The surface this binder covers is mostly helical, with leucine, isoleucine and valine side chains bordered by lysines, acidic residues and a pair of tyrosines. It belongs to a PIN domain ribonuclease of the VapC toxin family, from Thermoprotei, and the design facing it is a minibinder of 66 residues. All structures and outcomes here are computed rather than measured, so real binding may differ.

Target sequence: MSKLLFDASSLIYALKLKKIDLLYGSYVQQLTIYEALNAIWKETYLTKTLNPEETNKIIDVIKDILEYVTILTISTKETRIFEKAIELGITVYDASYIVLAEENNLTLVTEDNKLKEKAEKIVKTKTIKDLVKTS

Starting binder sequence: QSADISGKSLLDLIADSSISEEELVAEIRERLLRSPRARAMSDDELDRKARRLLRRLRAFAQIYSQ

Each trial mutates the baseline, the best design so far, and is compared with it. Mutations always refer to the binder.

Trial 1 tests R31E, and the predicted verdict is a loss. In the binder's third helix, R31 forms a salt bridge with target D21 and rests against target Y24. Glutamate still touches both, but puts a negative charge beside the aspartate, and binder R34 also loses contact with Y24. Repulsion between like charges is the likely cost.

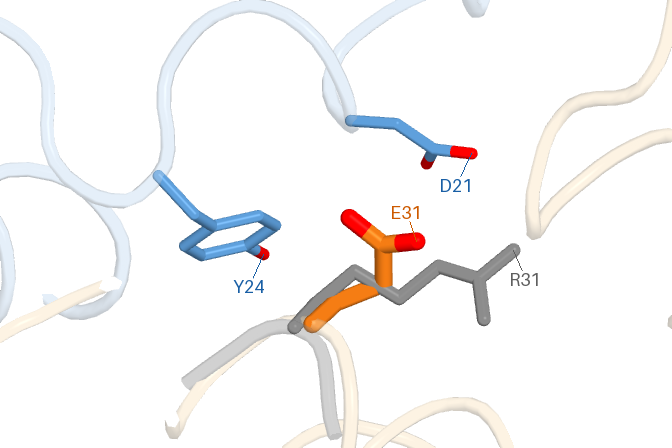
R31E beside target D21 and Y24, with the old side chain gray, the new one orange and target residues blue. In every panel, a dashed line is a polar contact in that particular model; the text goes by what most predictions agree on, which may be fewer bonds.

Trial 2 combines R56H and Y64R, and against the baseline the variant ranks lower for predicted binding. In the binder's fifth helix, histidine replaces a salt bridge to target D64 with a hydrogen bond. In the binder's tail, Y64 lies against target L15, K16 and I58 and makes a backbone hydrogen bond to K18; arginine gives all this up and only grazes target E54. The lost packing is a plausible cause, though the two mutations are not separated.

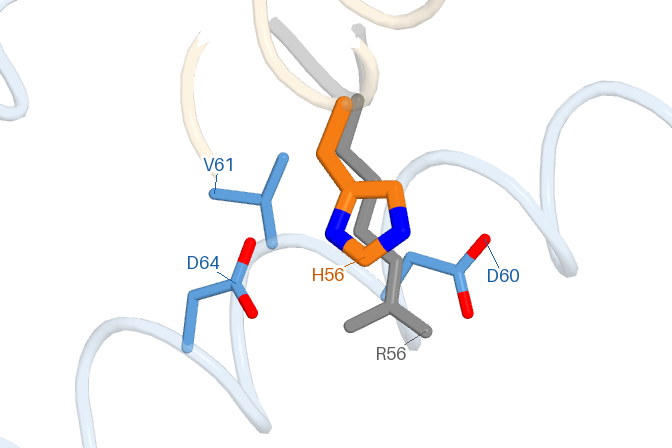
R56H with target D60, V61 and D64.

Trial 3 makes R56M, which the model expects to compromise binding. Methionine still lies along target D60 and D64, but cannot form the salt bridge to D64, and binder L11 loses contact with target I20. This acidic patch seems to prefer a polar partner.

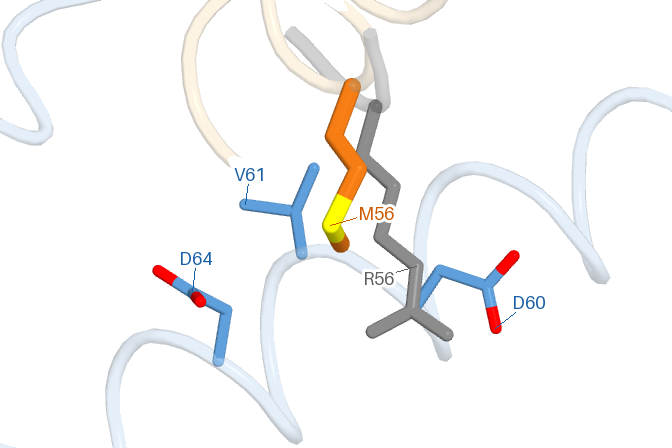
R56M with target D60, V61 and D64.

Trial 4 introduces M41Y, and the modelled complex weakens greatly. Binder M41 sits in a loop against target Y68. A rigid aromatic ring may not fit where flexible methionine does, but the variant cannot be placed reliably on the target, so this remains a guess.

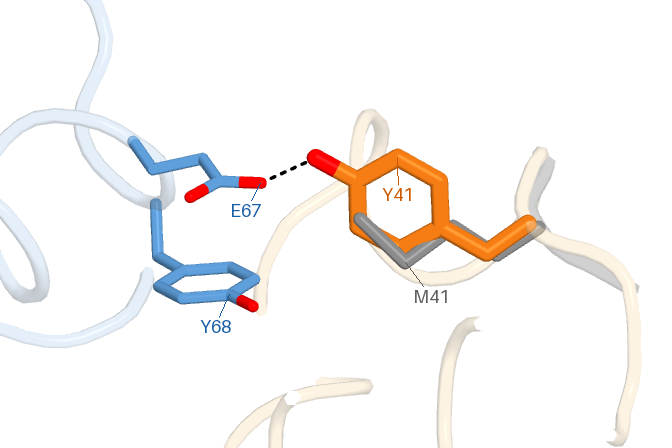
M41Y with target E67 and Y68.

Trial 5 sets R56N with L57V against the baseline: the variant is predicted to bind far more weakly. Asparagine hydrogen bonds to target D64 but lacks arginine's charge and its packing along D60 and D64. Next door, binder L57 spans target I20 and V61, whereas valine reaches only I20. Binder Y64 gains a hydrogen bond to target E43, but packing is lost elsewhere. Shortening two adjacent side chains probably loosens the fifth helix's fit.

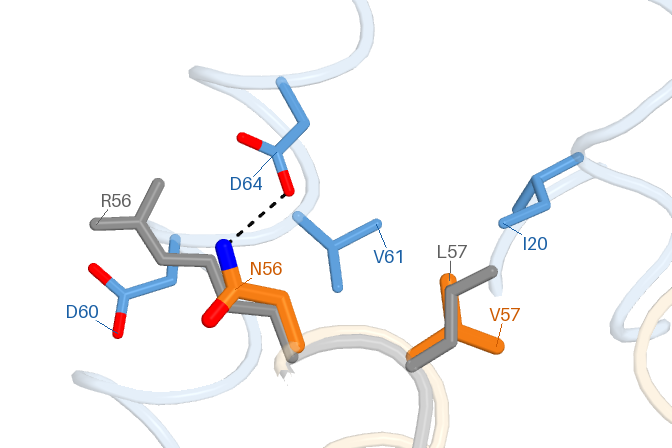
R56N and L57V with target I20, D60, V61 and D64.

Trial 6 pairs R31M with R52K, and together they are roughly neutral for predicted affinity. Methionine stays against target D21 and Y24 without the salt bridge. In the fifth helix, binder R52 bridges to target D64 and E67, while lysine finds no lasting partner. These bridges appear dispensable, which suggests that the trouble in trial 1 is the added negative charge. The baseline stays unchanged.

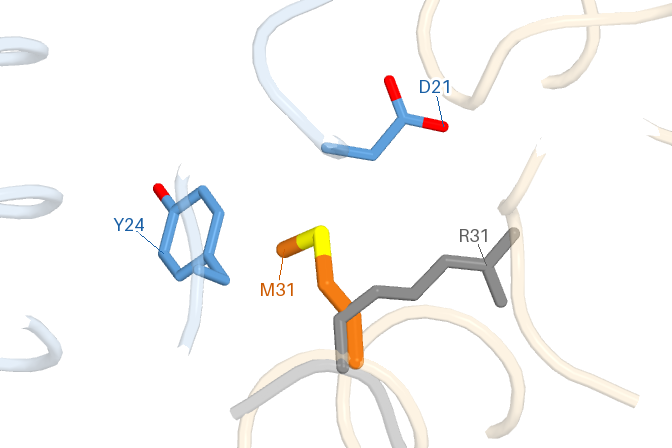
R31M with target D21 and Y24.

Trial 7 tests A61S with Y64D, and the computed verdict is a large loss. Serine, at the end of the fifth helix, keeps alanine's backbone hydrogen bond to target K18. Aspartate abandons the tyrosine's contacts and merely brushes target E54. As in trial 2, a charged side chain seems a poor substitute for a ring covering target L15 and I58, although A61S may contribute.

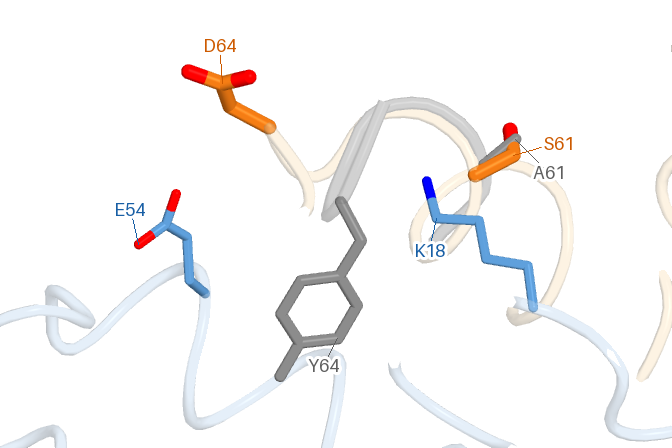
Y64D and A61S with target K18 and E54, the old binder laid onto the new pose.

Trial 8 combines L57V and Y64F, and the variant ranks far below the baseline for predicted binding. No dependable arrangement of the complex emerges, so new contacts cannot explain the result. Suspicion falls on L57V, shared with trial 5, since valine is shorter than leucine and less favorable in a helix.

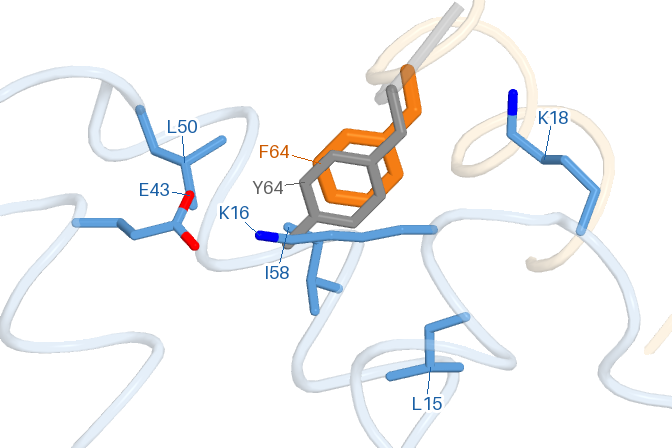
Y64F with target L15, K16, K18, E43, L50 and I58.

Trial 9 makes A59G and F60D, which are expected to compromise binding severely. In the baseline's fifth helix, A59 touches target K57, and F60 nestles among target L15, I58 and V61. The variant's position is too uncertain to read contacts from. Burying a carboxylate among nonpolar groups is costly, and glycine destabilizes helices, so either mutation could do harm.

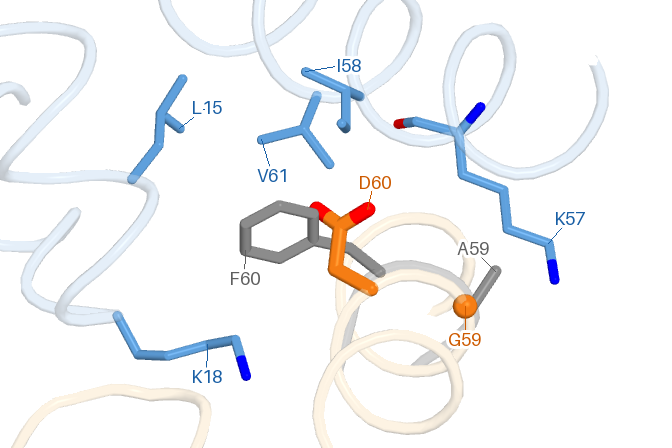
F60D and A59G with target L15, K18, K57, I58 and V61, the variant laid onto the earlier design's pose.

Trial 10 introduces L11A and Y64F, and the modelled complex holds about as well as before. In the second helix, alanine keeps leucine's contact with target K18 but no longer reaches I20. Phenylalanine covers target L15, K16 and I58 as tyrosine does and adds L50, though the backbone hydrogen bond to K18 goes. The ring seems to matter more than its hydroxyl, which strengthens the case against L57V in trial 8. Neither mutation is kept.

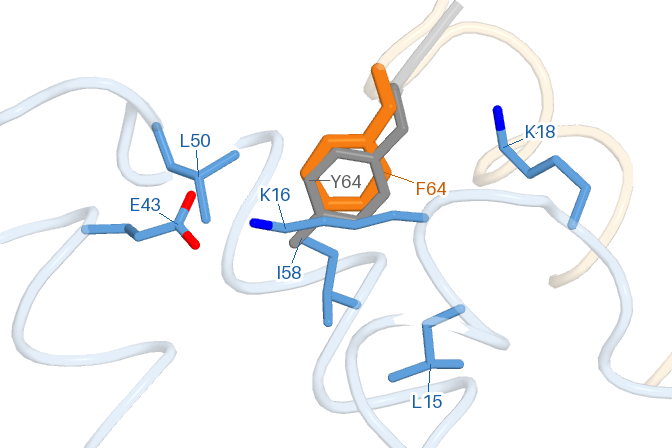
Y64F with target L15, K16, K18, E43, L50 and I58.

Trial 11 is S9H, a mutation about neutral for predicted affinity. This loop serine only skims target K18, K19 and D21, while histidine settles against K19 and D21. Extra contact with these charged residues apparently adds little, and the starting design remains the baseline.

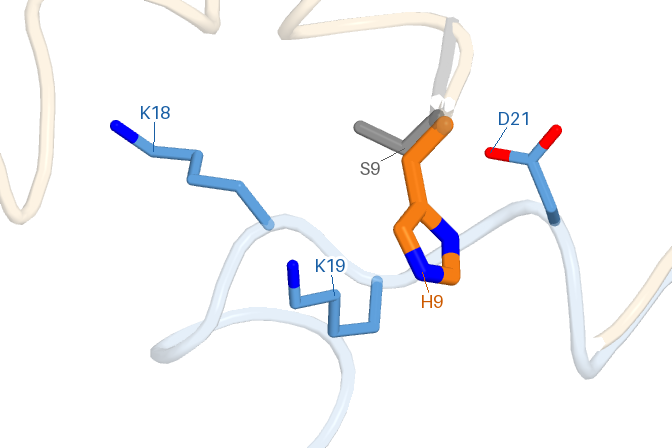
S9H with target K18, K19 and D21.

Trial 12 sets L10V with L57M against the baseline: predicted binding is weaker. Valine preserves both the packing and the backbone hydrogen bond between binder position 10 and target D21. Methionine keeps target I20 but loses V61, and binder L11, R31 and Y64 each lose some packing. The contacts point toward leucine's shape at position 57, without isolating it.

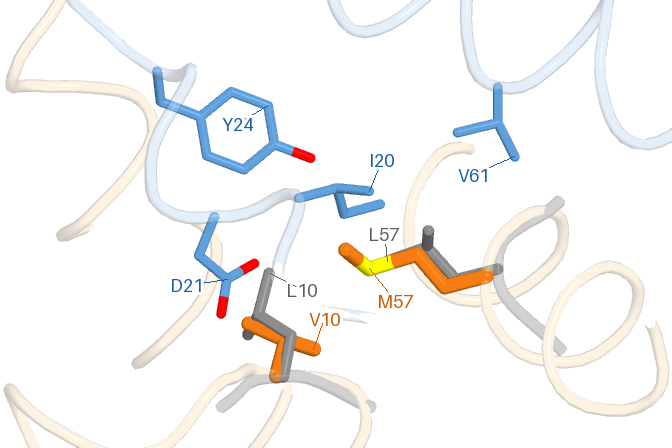
L57M and L10V with target I20, D21, Y24 and V61.

Trial 13 tests S65F, and the predicted verdict is a gain. Serine in the binder's tail hardly reaches target K18, whereas phenylalanine lies against target L15, K16, L50 and I58. Binder Y64 gives up L15, K16 and I58, so one ring takes over from another. The patch probably accommodates a ring better from position 65. S65F joins the baseline.

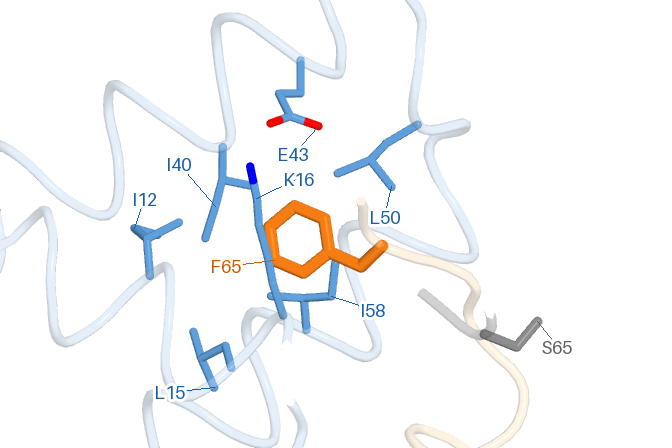
S65F with target I12, L15, K16, I40, E43, L50 and I58, the old binder laid onto the new pose.

Trial 14 combines L53I and R56H, and the variant ranks above the new baseline for predicted binding. In the fifth helix, isoleucine keeps leucine's contact with target D64 and exchanges target Y24 for Y68. Histidine packs along target D60 and D64, with a hydrogen bond to D64 in place of the salt bridge. It thus retains a polar link that methionine lacks, and its acceptance here makes Y64R the likelier culprit in trial 2. The contacts do not clearly explain the gain, which belongs to the pair, and both mutations are carried forward.

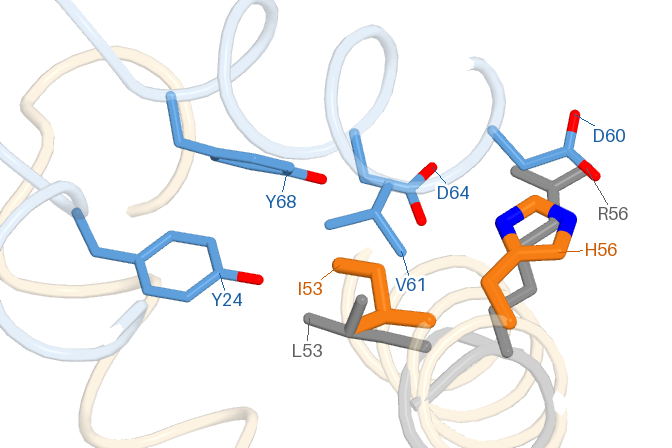
R56H and L53I with target Y24, D60, V61, D64 and Y68.

Trial 15 makes D43E and I63V, which the model expects to improve binding. Binder position 43, in the fifth helix, has no stable target contact with either acid. In the tail, valine keeps isoleucine's backbone hydrogen bond to target K18 and its packing against target E54, K57 and I58. Binder K49 loses packing with target E67, though their salt bridge remains. These contacts leave the improvement unexplained. Both mutations enter the baseline.

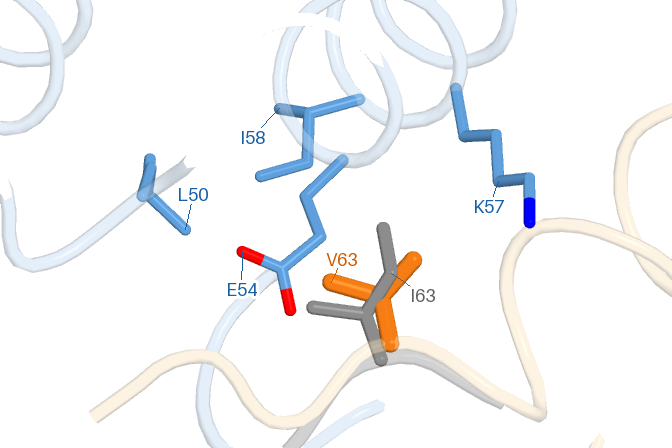
I63V with target L50, E54, K57 and I58.

Trial 16 introduces S42P, and the modelled complex stays about as strong. Neither serine nor proline at this loop position steadily engages the target. The loop seems to tolerate a stiffer backbone without benefiting, and the mutation is not kept.

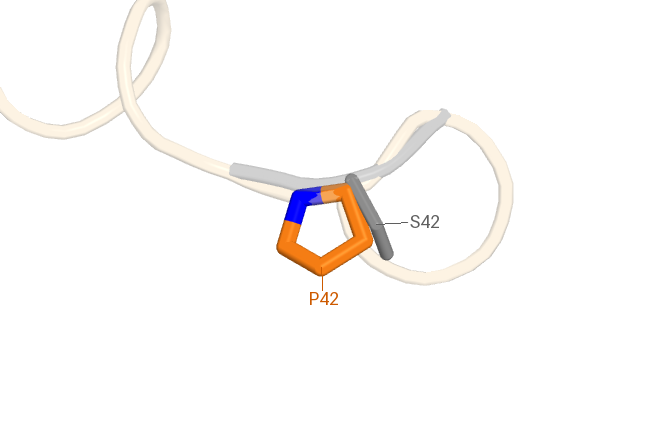
S42P, with no target residue close enough to be drawn.

Trial 17 sets L57V with F60V against the baseline: the variant is predicted to bind much more weakly. In the baseline, L57 and F60 together cover target L15, K18, I20, I58 and V61. The variant has no reliable placement, but two short valines would plausibly leave this largely nonpolar surface underfilled. Both mutations are discarded.

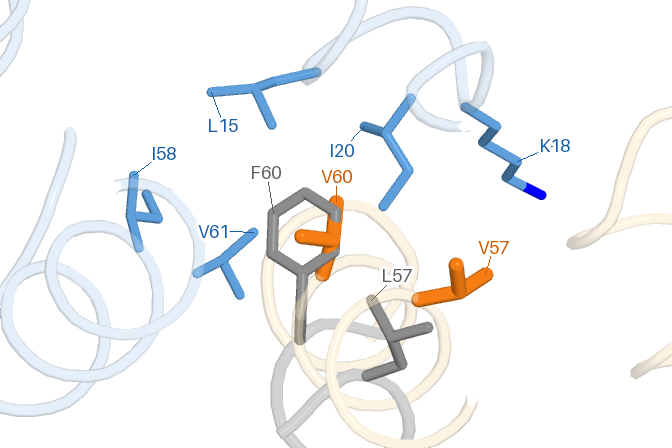
F60V and L57V with target L15, K18, I20, I58 and V61.

The best design overall comes from trial 15. It carries D43E, L53I, R56H, I63V and S65F, ranks far above the start for predicted binding, and has a confidently modelled interface.

Final binder sequence: QSADISGKSLLDLIADSSISEEELVAEIRERLLRSPRARAMSEDELDRKARRILRHLRAFAQVYFQ

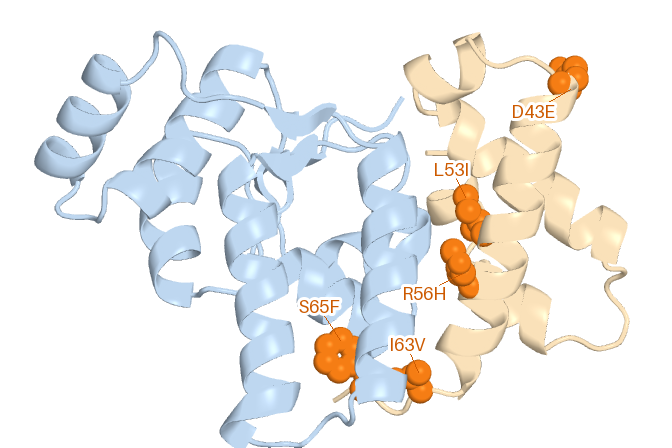
The whole final complex, with the target pale blue, the binder pale orange and side chains that differ from the start as orange spheres.

The predictions favor a binder that fills the nonpolar surface around target L15, I20, I58 and V61. That means leucine at binder position 57, phenylalanine at 60 and an aromatic ring in the tail, best supplied by F65, which in the final model also reaches target I12, I40 and E43. S65F is the only gain traced to a single mutation. Every variant altering binder 57 or 60 fares worse, although each carries two mutations.

Around this core, the favored binder has I53 together with a polar H56 facing target D64, and V63 against target I58, adopted alongside E43. It retains M41 against target Y68, and backbone hydrogen bonds from binder positions 10 and 63 to target D21 and K18. Salt bridges from binder 31 and 52 appear optional. The predictions argue against a negative charge at binder position 31, tyrosine at 41 and methionine at 56 and, less directly, against shrinking 57 and 60 or placing charged side chains at 60 or 64.